# Fitting a minibinder to the helices of a DOG1 domain-containing protein

## The target surface

A helical surface rich in leucine, isoleucine and phenylalanine poses a problem of both shape and solvation. A binder must shield the nonpolar side chains from water while accommodating the polar groups scattered among them. The target here, a DOG1 domain-containing protein from Mesangiospermae, presented such a surface to a minibinder of 79 residues. All structures and binding outcomes described below were computed, and none came from a laboratory measurement.

Target sequence: MSEAPPKQVAIAMEKLGQAERIIADIQIDADCLLEALFISAGQPHQGNIKPIQVFVREHECMEQHFQDLQSLVLMK

Starting binder sequence: EEEEEEEEEEEAESSSSGSEEARALAAAETAIENAVKTFKVILDLFSMALDILQNGGGGPKKIKPLVNILRPAIAIVKQ

Co-folded model of the target and the binder:
């Protein structure tokens, strides 16, 4: 059970750093989506298409970031 | 997932320093896995909201409950 600490620790820290950055991106995506959703609920007549288009785009971004996070976690 | 200096690992391996590093990494990995589970729920709720917006015009009656669920869920992940 010998460890190769400098290399394995560096790999693990890199993985955690990448995950942390992706999680931050997803948190931003979620905040944007929540805001767009709230605006859609509050102003149904005024350019609702615009908030929906923002929502669609941000939803795709969140899906992509989430897939990236899942892939990173599974990359063991 | 223990992660430690070689340091003649056989003899002084898993010293307190290496053991704490391994625990910290495992705890961080567990936290990330929990975040993935929570983000999946949040993403599913947003997907549901998208379907509502595209199919029903996003009436406040259907959307407001989703916002009320999503806001605390997102706050939990930020912890």

In the starting model, a glutamate-rich N-terminal loop preceded the binder's two helices. Helix 1 ran along the target, from binder L25 beside target A12 to binder L53 beside target I52 and F55. Helix 2 lay against target A30, L34, L37, F38 and A41, and binder K78 formed a salt bridge with target D31. Each round introduced one or two mutations into the running best, which was initially this design. All mutations were in the binder.

## The N-terminal loop and the helix 1 face near target F55

Round 1 combined E4→I and E6→A, and in this variant predicted recognition of the target was intact. Neither loop position had a lasting contact with the target before or after mutation, so the new nonpolar side chains apparently had no target surface to cover. The starting design remained the running best.

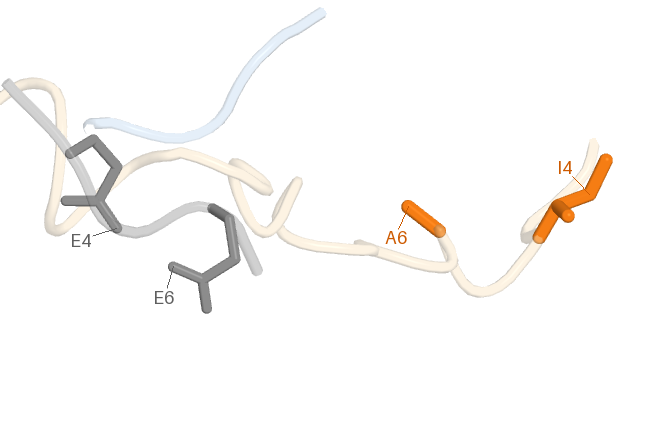
E4→I and E6→A, with the old binder overlaid on the new pose, old side chains gray and new ones orange; target residues, blue in close-ups, are too distant to appear here. The close-ups each come from a single predicted structure, whose polar contacts are dashed; the text goes by what most predictions agree on, which may be fewer bonds.

In round 2, E5→D and L50→I together resulted in a loss of predicted affinity. Binder position 5 stayed free of the target. Binder L50 had rested against target F55 and H59, and isoleucine kept both while also reaching target V56. Nearby, binder L43 gained a backbone hydrogen bond to target H59, and binder Q54 met target I52. However, binder F46 lost target F55, and binder S47 lost its hydrogen bond to target H59.

Isoleucine branches closer to the backbone than leucine and may have disturbed the fit of its neighbours, although the two mutations were not separated. Neither was kept.

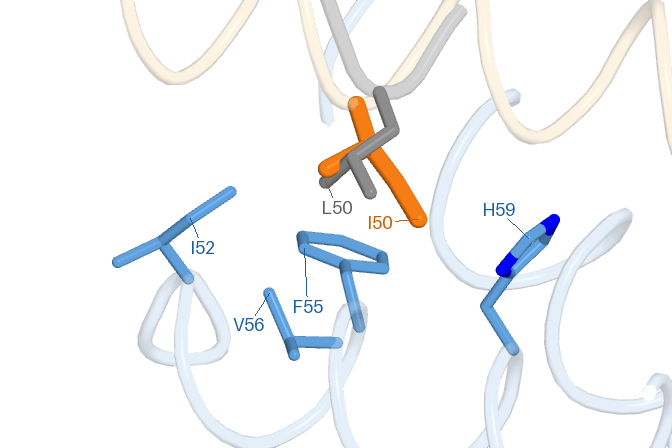
L50→I with target I52, F55, V56 and H59.

Under E5→W and F46→T, in round 3, modelled binding to the target was impaired. The loop residue again made no stable contact. Binder F46 had spanned target A30, L33, L34, L37, F55 and M62. Threonine retained target L33, F55 and M62 and formed a hydrogen bond to target H59, but no longer reached A30, L34 or L37. Elsewhere, binder F39 picked up target L69.

The likeliest reading was that a small polar side chain could not replace the nonpolar surface buried by the ring, even with an added hydrogen bond. Both mutations were discarded.

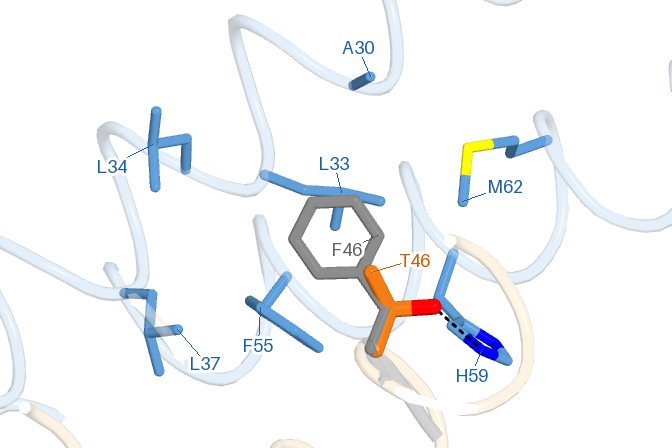
F46→T with target A30, L33, L34, L37, F55, H59 and M62.

In round 4, E1→L and A49→Q were predicted to make the design a poorer binder than the running best. Binder position 1 did not engage the target in either form. Binder A49 had touched target L37, whereas glutamine reached both L37 and F55, and binder L70 gained a contact with target L34.

The added contacts therefore brought no benefit. Glutamine may have been too long for the space, or its amide may have lost access to water between nonpolar residues, but this round alone could not assign the effect. The pair was dropped.

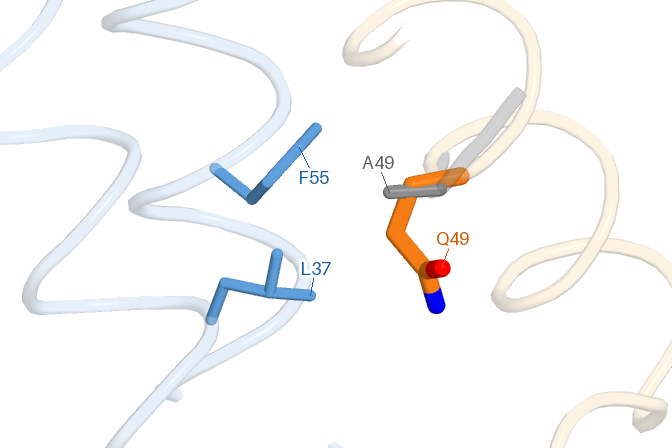
A49→Q with target L37 and F55.

Round 5 tested E2→P alone, and the computed interaction with the target was essentially unaffected. Neither glutamate nor proline held a contact there. Binder I42 lost its contact with target M62, with no evident cost, and the starting design stayed in place.

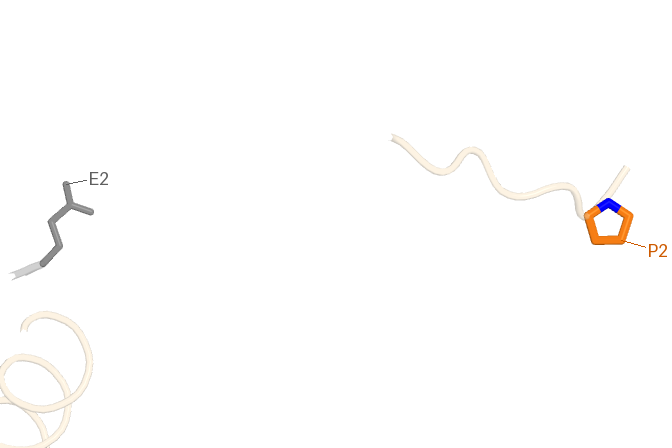
E2→P, with the old binder overlaid on the new pose and no target residue near enough to draw.

## The helix 1 face from target A12 to target F66

Given F39→W, the round 6 variant was expected to surpass the running best in binding by a wide margin. Binder F39 had lain against target I23, I26, Q27 and F66. Tryptophan kept target I26, Q27 and F66, gave up I23 in this model, and extended to A30 and M62. Binder E33 also came into contact with target V73.

Because the mutation was made alone, the gain could be assigned to it. The indole of tryptophan is broader than a phenyl ring and probably filled this largely nonpolar space more completely. The variant became the running best.

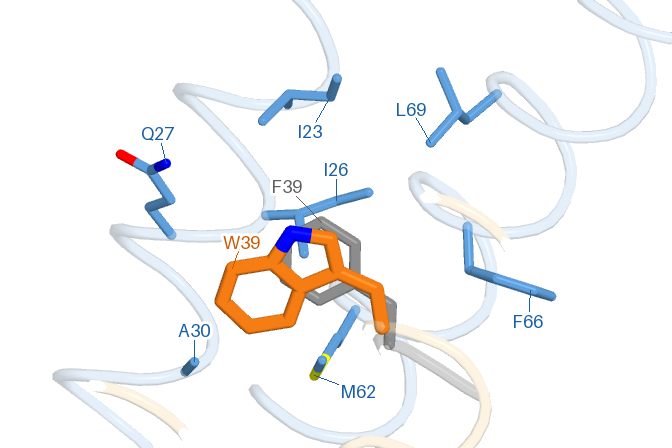
F39→W with target I23, I26, Q27, A30, M62, F66 and L69.

Round 7 added L25→V and V36→A, and in this variant predicted recognition of the target was better. Binder L25 had contacted target A12, while valine sat against target Q8, V9 and A12. Binder V36 had touched target F66 and L69, while alanine retained only L69.

Both side chains became smaller, which may have let helix 1 settle more closely against the target. Alanine also favours helical structure more than valine does. Neither mutation was tested alone, so the credit belonged to the pair, and both were carried forward with W39 in the new running best.

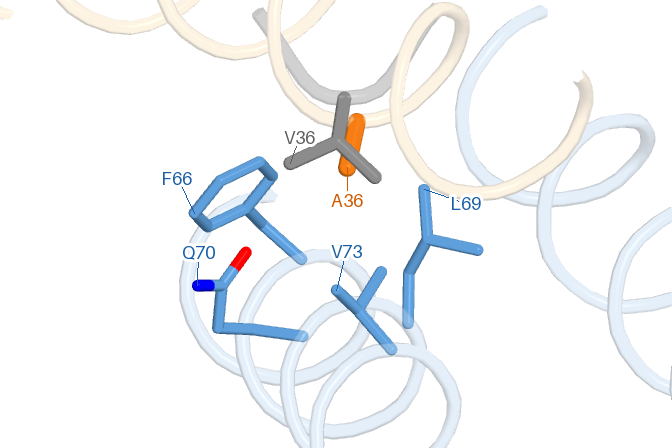
V36→A with target F66, L69, Q70 and V73.

## The loop, the start of helix 1 and the contact with target L37

As a result of E6→M and S19→P, in round 8, predicted affinity was neither gained nor lost to any clear degree. Binder position 6 lay in the loop and position 19 near the start of helix 1, and neither had a persistent partner on the target before or after. The mutations were not retained.

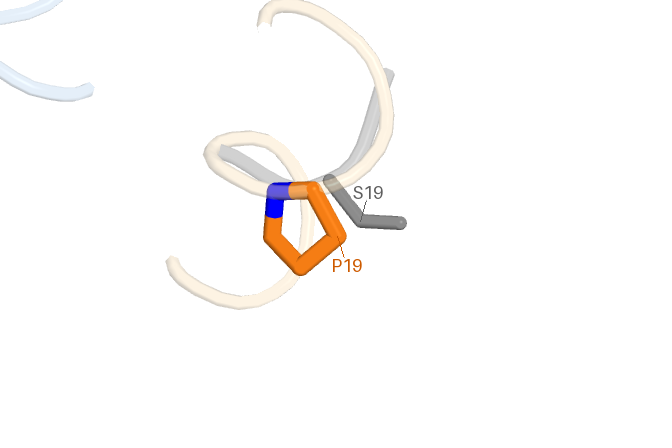
S19→P, with no target residue close enough to be shown.

Under S19→P alone, in round 9, modelled binding was preserved. The position again made no lasting contact. Proline usually disrupts the middle of a helix but is often accepted in its first turn, which may explain the tolerance. The running best kept its serine.

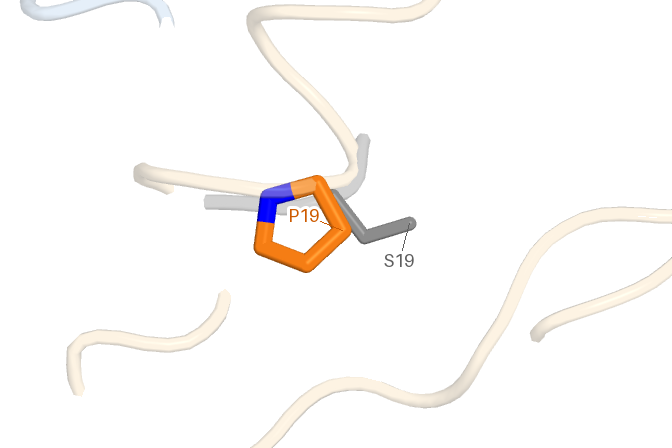
S19→P as a single mutation, with no target residue in range.

Round 10 applied A49→Q alone, which was predicted to make the design a far poorer binder than the running best. As in round 4, alanine touched target L37, and glutamine touched both L37 and F55.

This time no loop mutation accompanied it, so the loss could be attributed to glutamine. An amide confined between leucine and phenylalanine side chains would give up hydrogen bonds to water without good replacements, and its bulk could also hold the helices apart. Either explanation fitted both rounds, and binder A49 was retained.

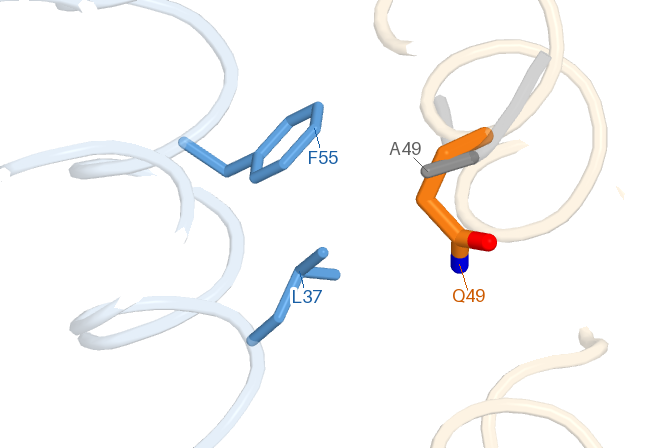
A49→Q as a single mutation, with target L37 and F55.

With E2→P and E6→M, in round 11, the computed interaction with the target was largely unaffected. Both loop positions remained without stable target contacts, consistent with their earlier tolerance of substitution. Neither mutation was adopted.

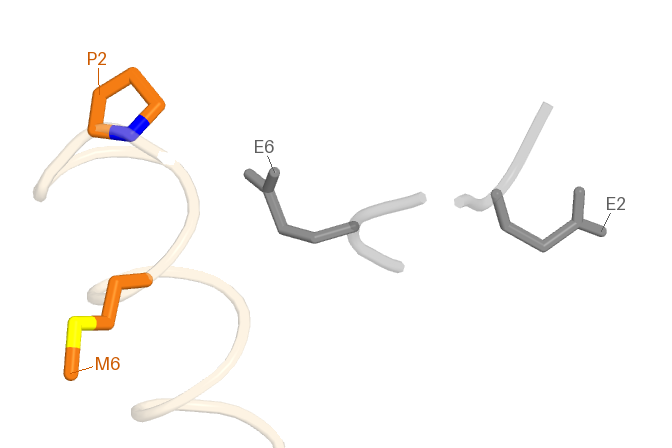
E2→P and E6→M, with the old binder superimposed on the new pose and no target residue nearby.

## Polar positions along helix 1 and in the loop

Given K37→N and S47→T, the round 12 variant was expected to roughly equal the running best in binding. Binder position 37 had no regular partner on the target as lysine or asparagine. Binder S47 formed a hydrogen bond to target H59, and threonine did the same. Both residues carry a hydroxyl group, and the extra methyl group appeared to be accommodated without benefit. The running best was unchanged.

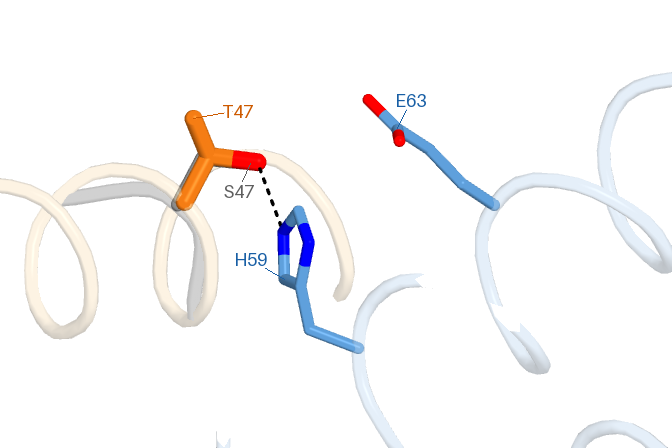
S47→T with target H59 and E63.

Round 13 isolated E6→M, and predicted recognition of the target was intact. Methionine, like the glutamate it replaced, found no lasting contact, in agreement with rounds 8 and 11. It was not carried forward.

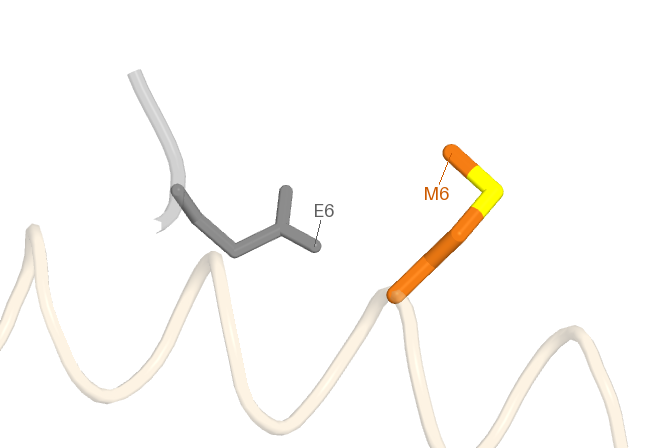
E6→M, with the old binder overlaid on the new pose and the target too distant to draw.

In round 14, E33→Y brought neither a clear gain nor a clear loss of predicted affinity. Binder E33 had rested against target V73, which tyrosine only grazed. Unlike tryptophan at binder position 39, this aromatic ring apparently found little target surface to cover. Glutamate was kept.

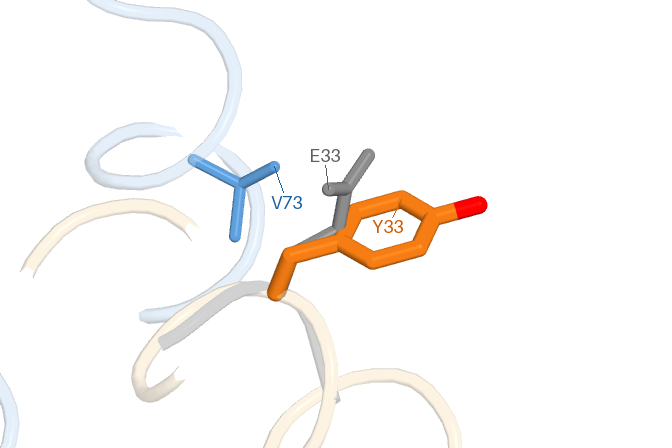
E33→Y with target V73.

Under S19→P and S47→T, in round 15, modelled binding was preserved. Binder P19 stayed free of the target, as serine had, and binder T47 maintained the hydrogen bond to target H59. The contact between binder E33 and target V73 disappeared, which, together with round 14, suggested that it contributed little. Neither mutation was kept.

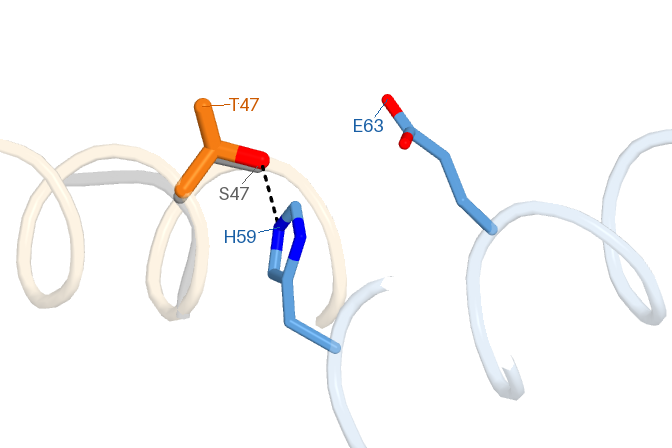
S47→T in the round 15 variant, with target H59 and E63.

In round 16, E6→M and E10→A were predicted to give a binder about equivalent to the running best. Neither loop position engaged the target before or after, and removing their negative charges had no evident effect. The pair was set aside.

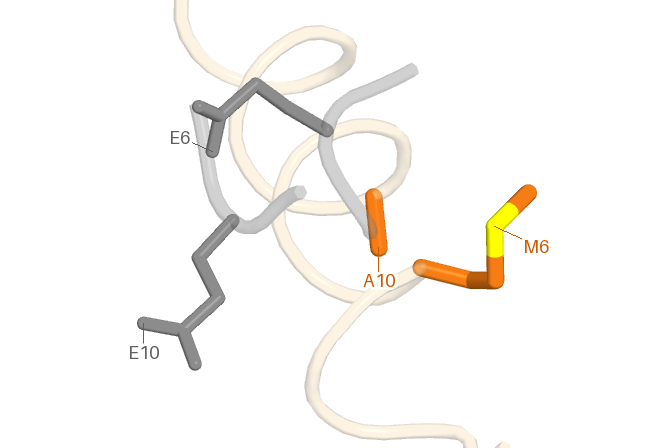
E6→M and E10→A, with the old binder superimposed on the new pose and no target residue in range.

## The interface as a whole

The best design overall was the round 7 variant, which carried L25→V, V36→A and F39→W. Its predicted binding was far better than that of the starting design, and its interface was modelled with confidence.

Final binder sequence: EEEEEEEEEEEAESSSSGSEEARAVAAAETAIENAAKTWKVILDLFSMALDILQNGGGGPKKIKPLVNILRPAIAIVKQ

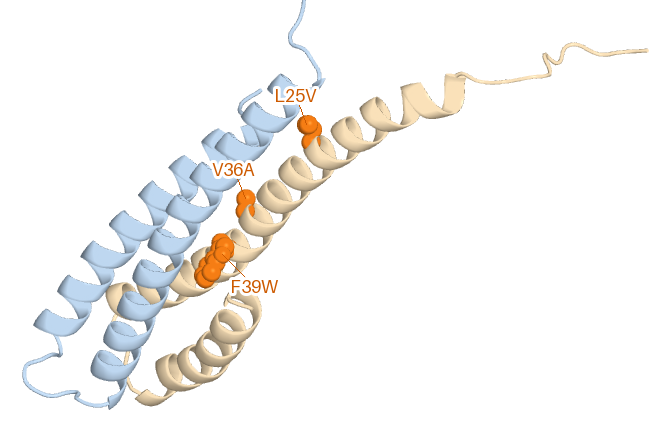
The whole final complex, with the target pale blue, the binder pale orange and the mutated binder side chains V25, A36 and W39 as orange spheres.

The predictions favoured large aromatic side chains at the centre of helix 1. In the final model, binder W39 lay against target I23, I26, Q27, A30 and M62, and binder F46 against target A30, L33, L34, F55 and M62. Tryptophan was strongly preferred to phenylalanine at position 39. Smaller nonpolar residues suited other binder positions: valine at 25 and alanine at 36 as a pair, and alanine at 49 opposite target L37. At binder position 47, either serine or threonine supplied the hydrogen bond to target H59.

Binder I32, I42, L43, L53, I63, V67 and I74 extended the nonpolar surface, while salt bridges joined binder E29 to target K15 and binder K78 to target D31. These positions were never varied, so their preferences remained untested.

The predictions argued most clearly against glutamine at binder position 49. They also disfavoured threonine at 46 and isoleucine in place of leucine at 50, although each was tested only alongside a loop mutation. Changes confined to the loop or to binder positions 19, 33 and 37 offered no evident advantage. Overall, the predictions favoured a nonpolar face sized to the target, with broad rings at binder positions 39 and 46, leucine at 50 and a small side chain at 49.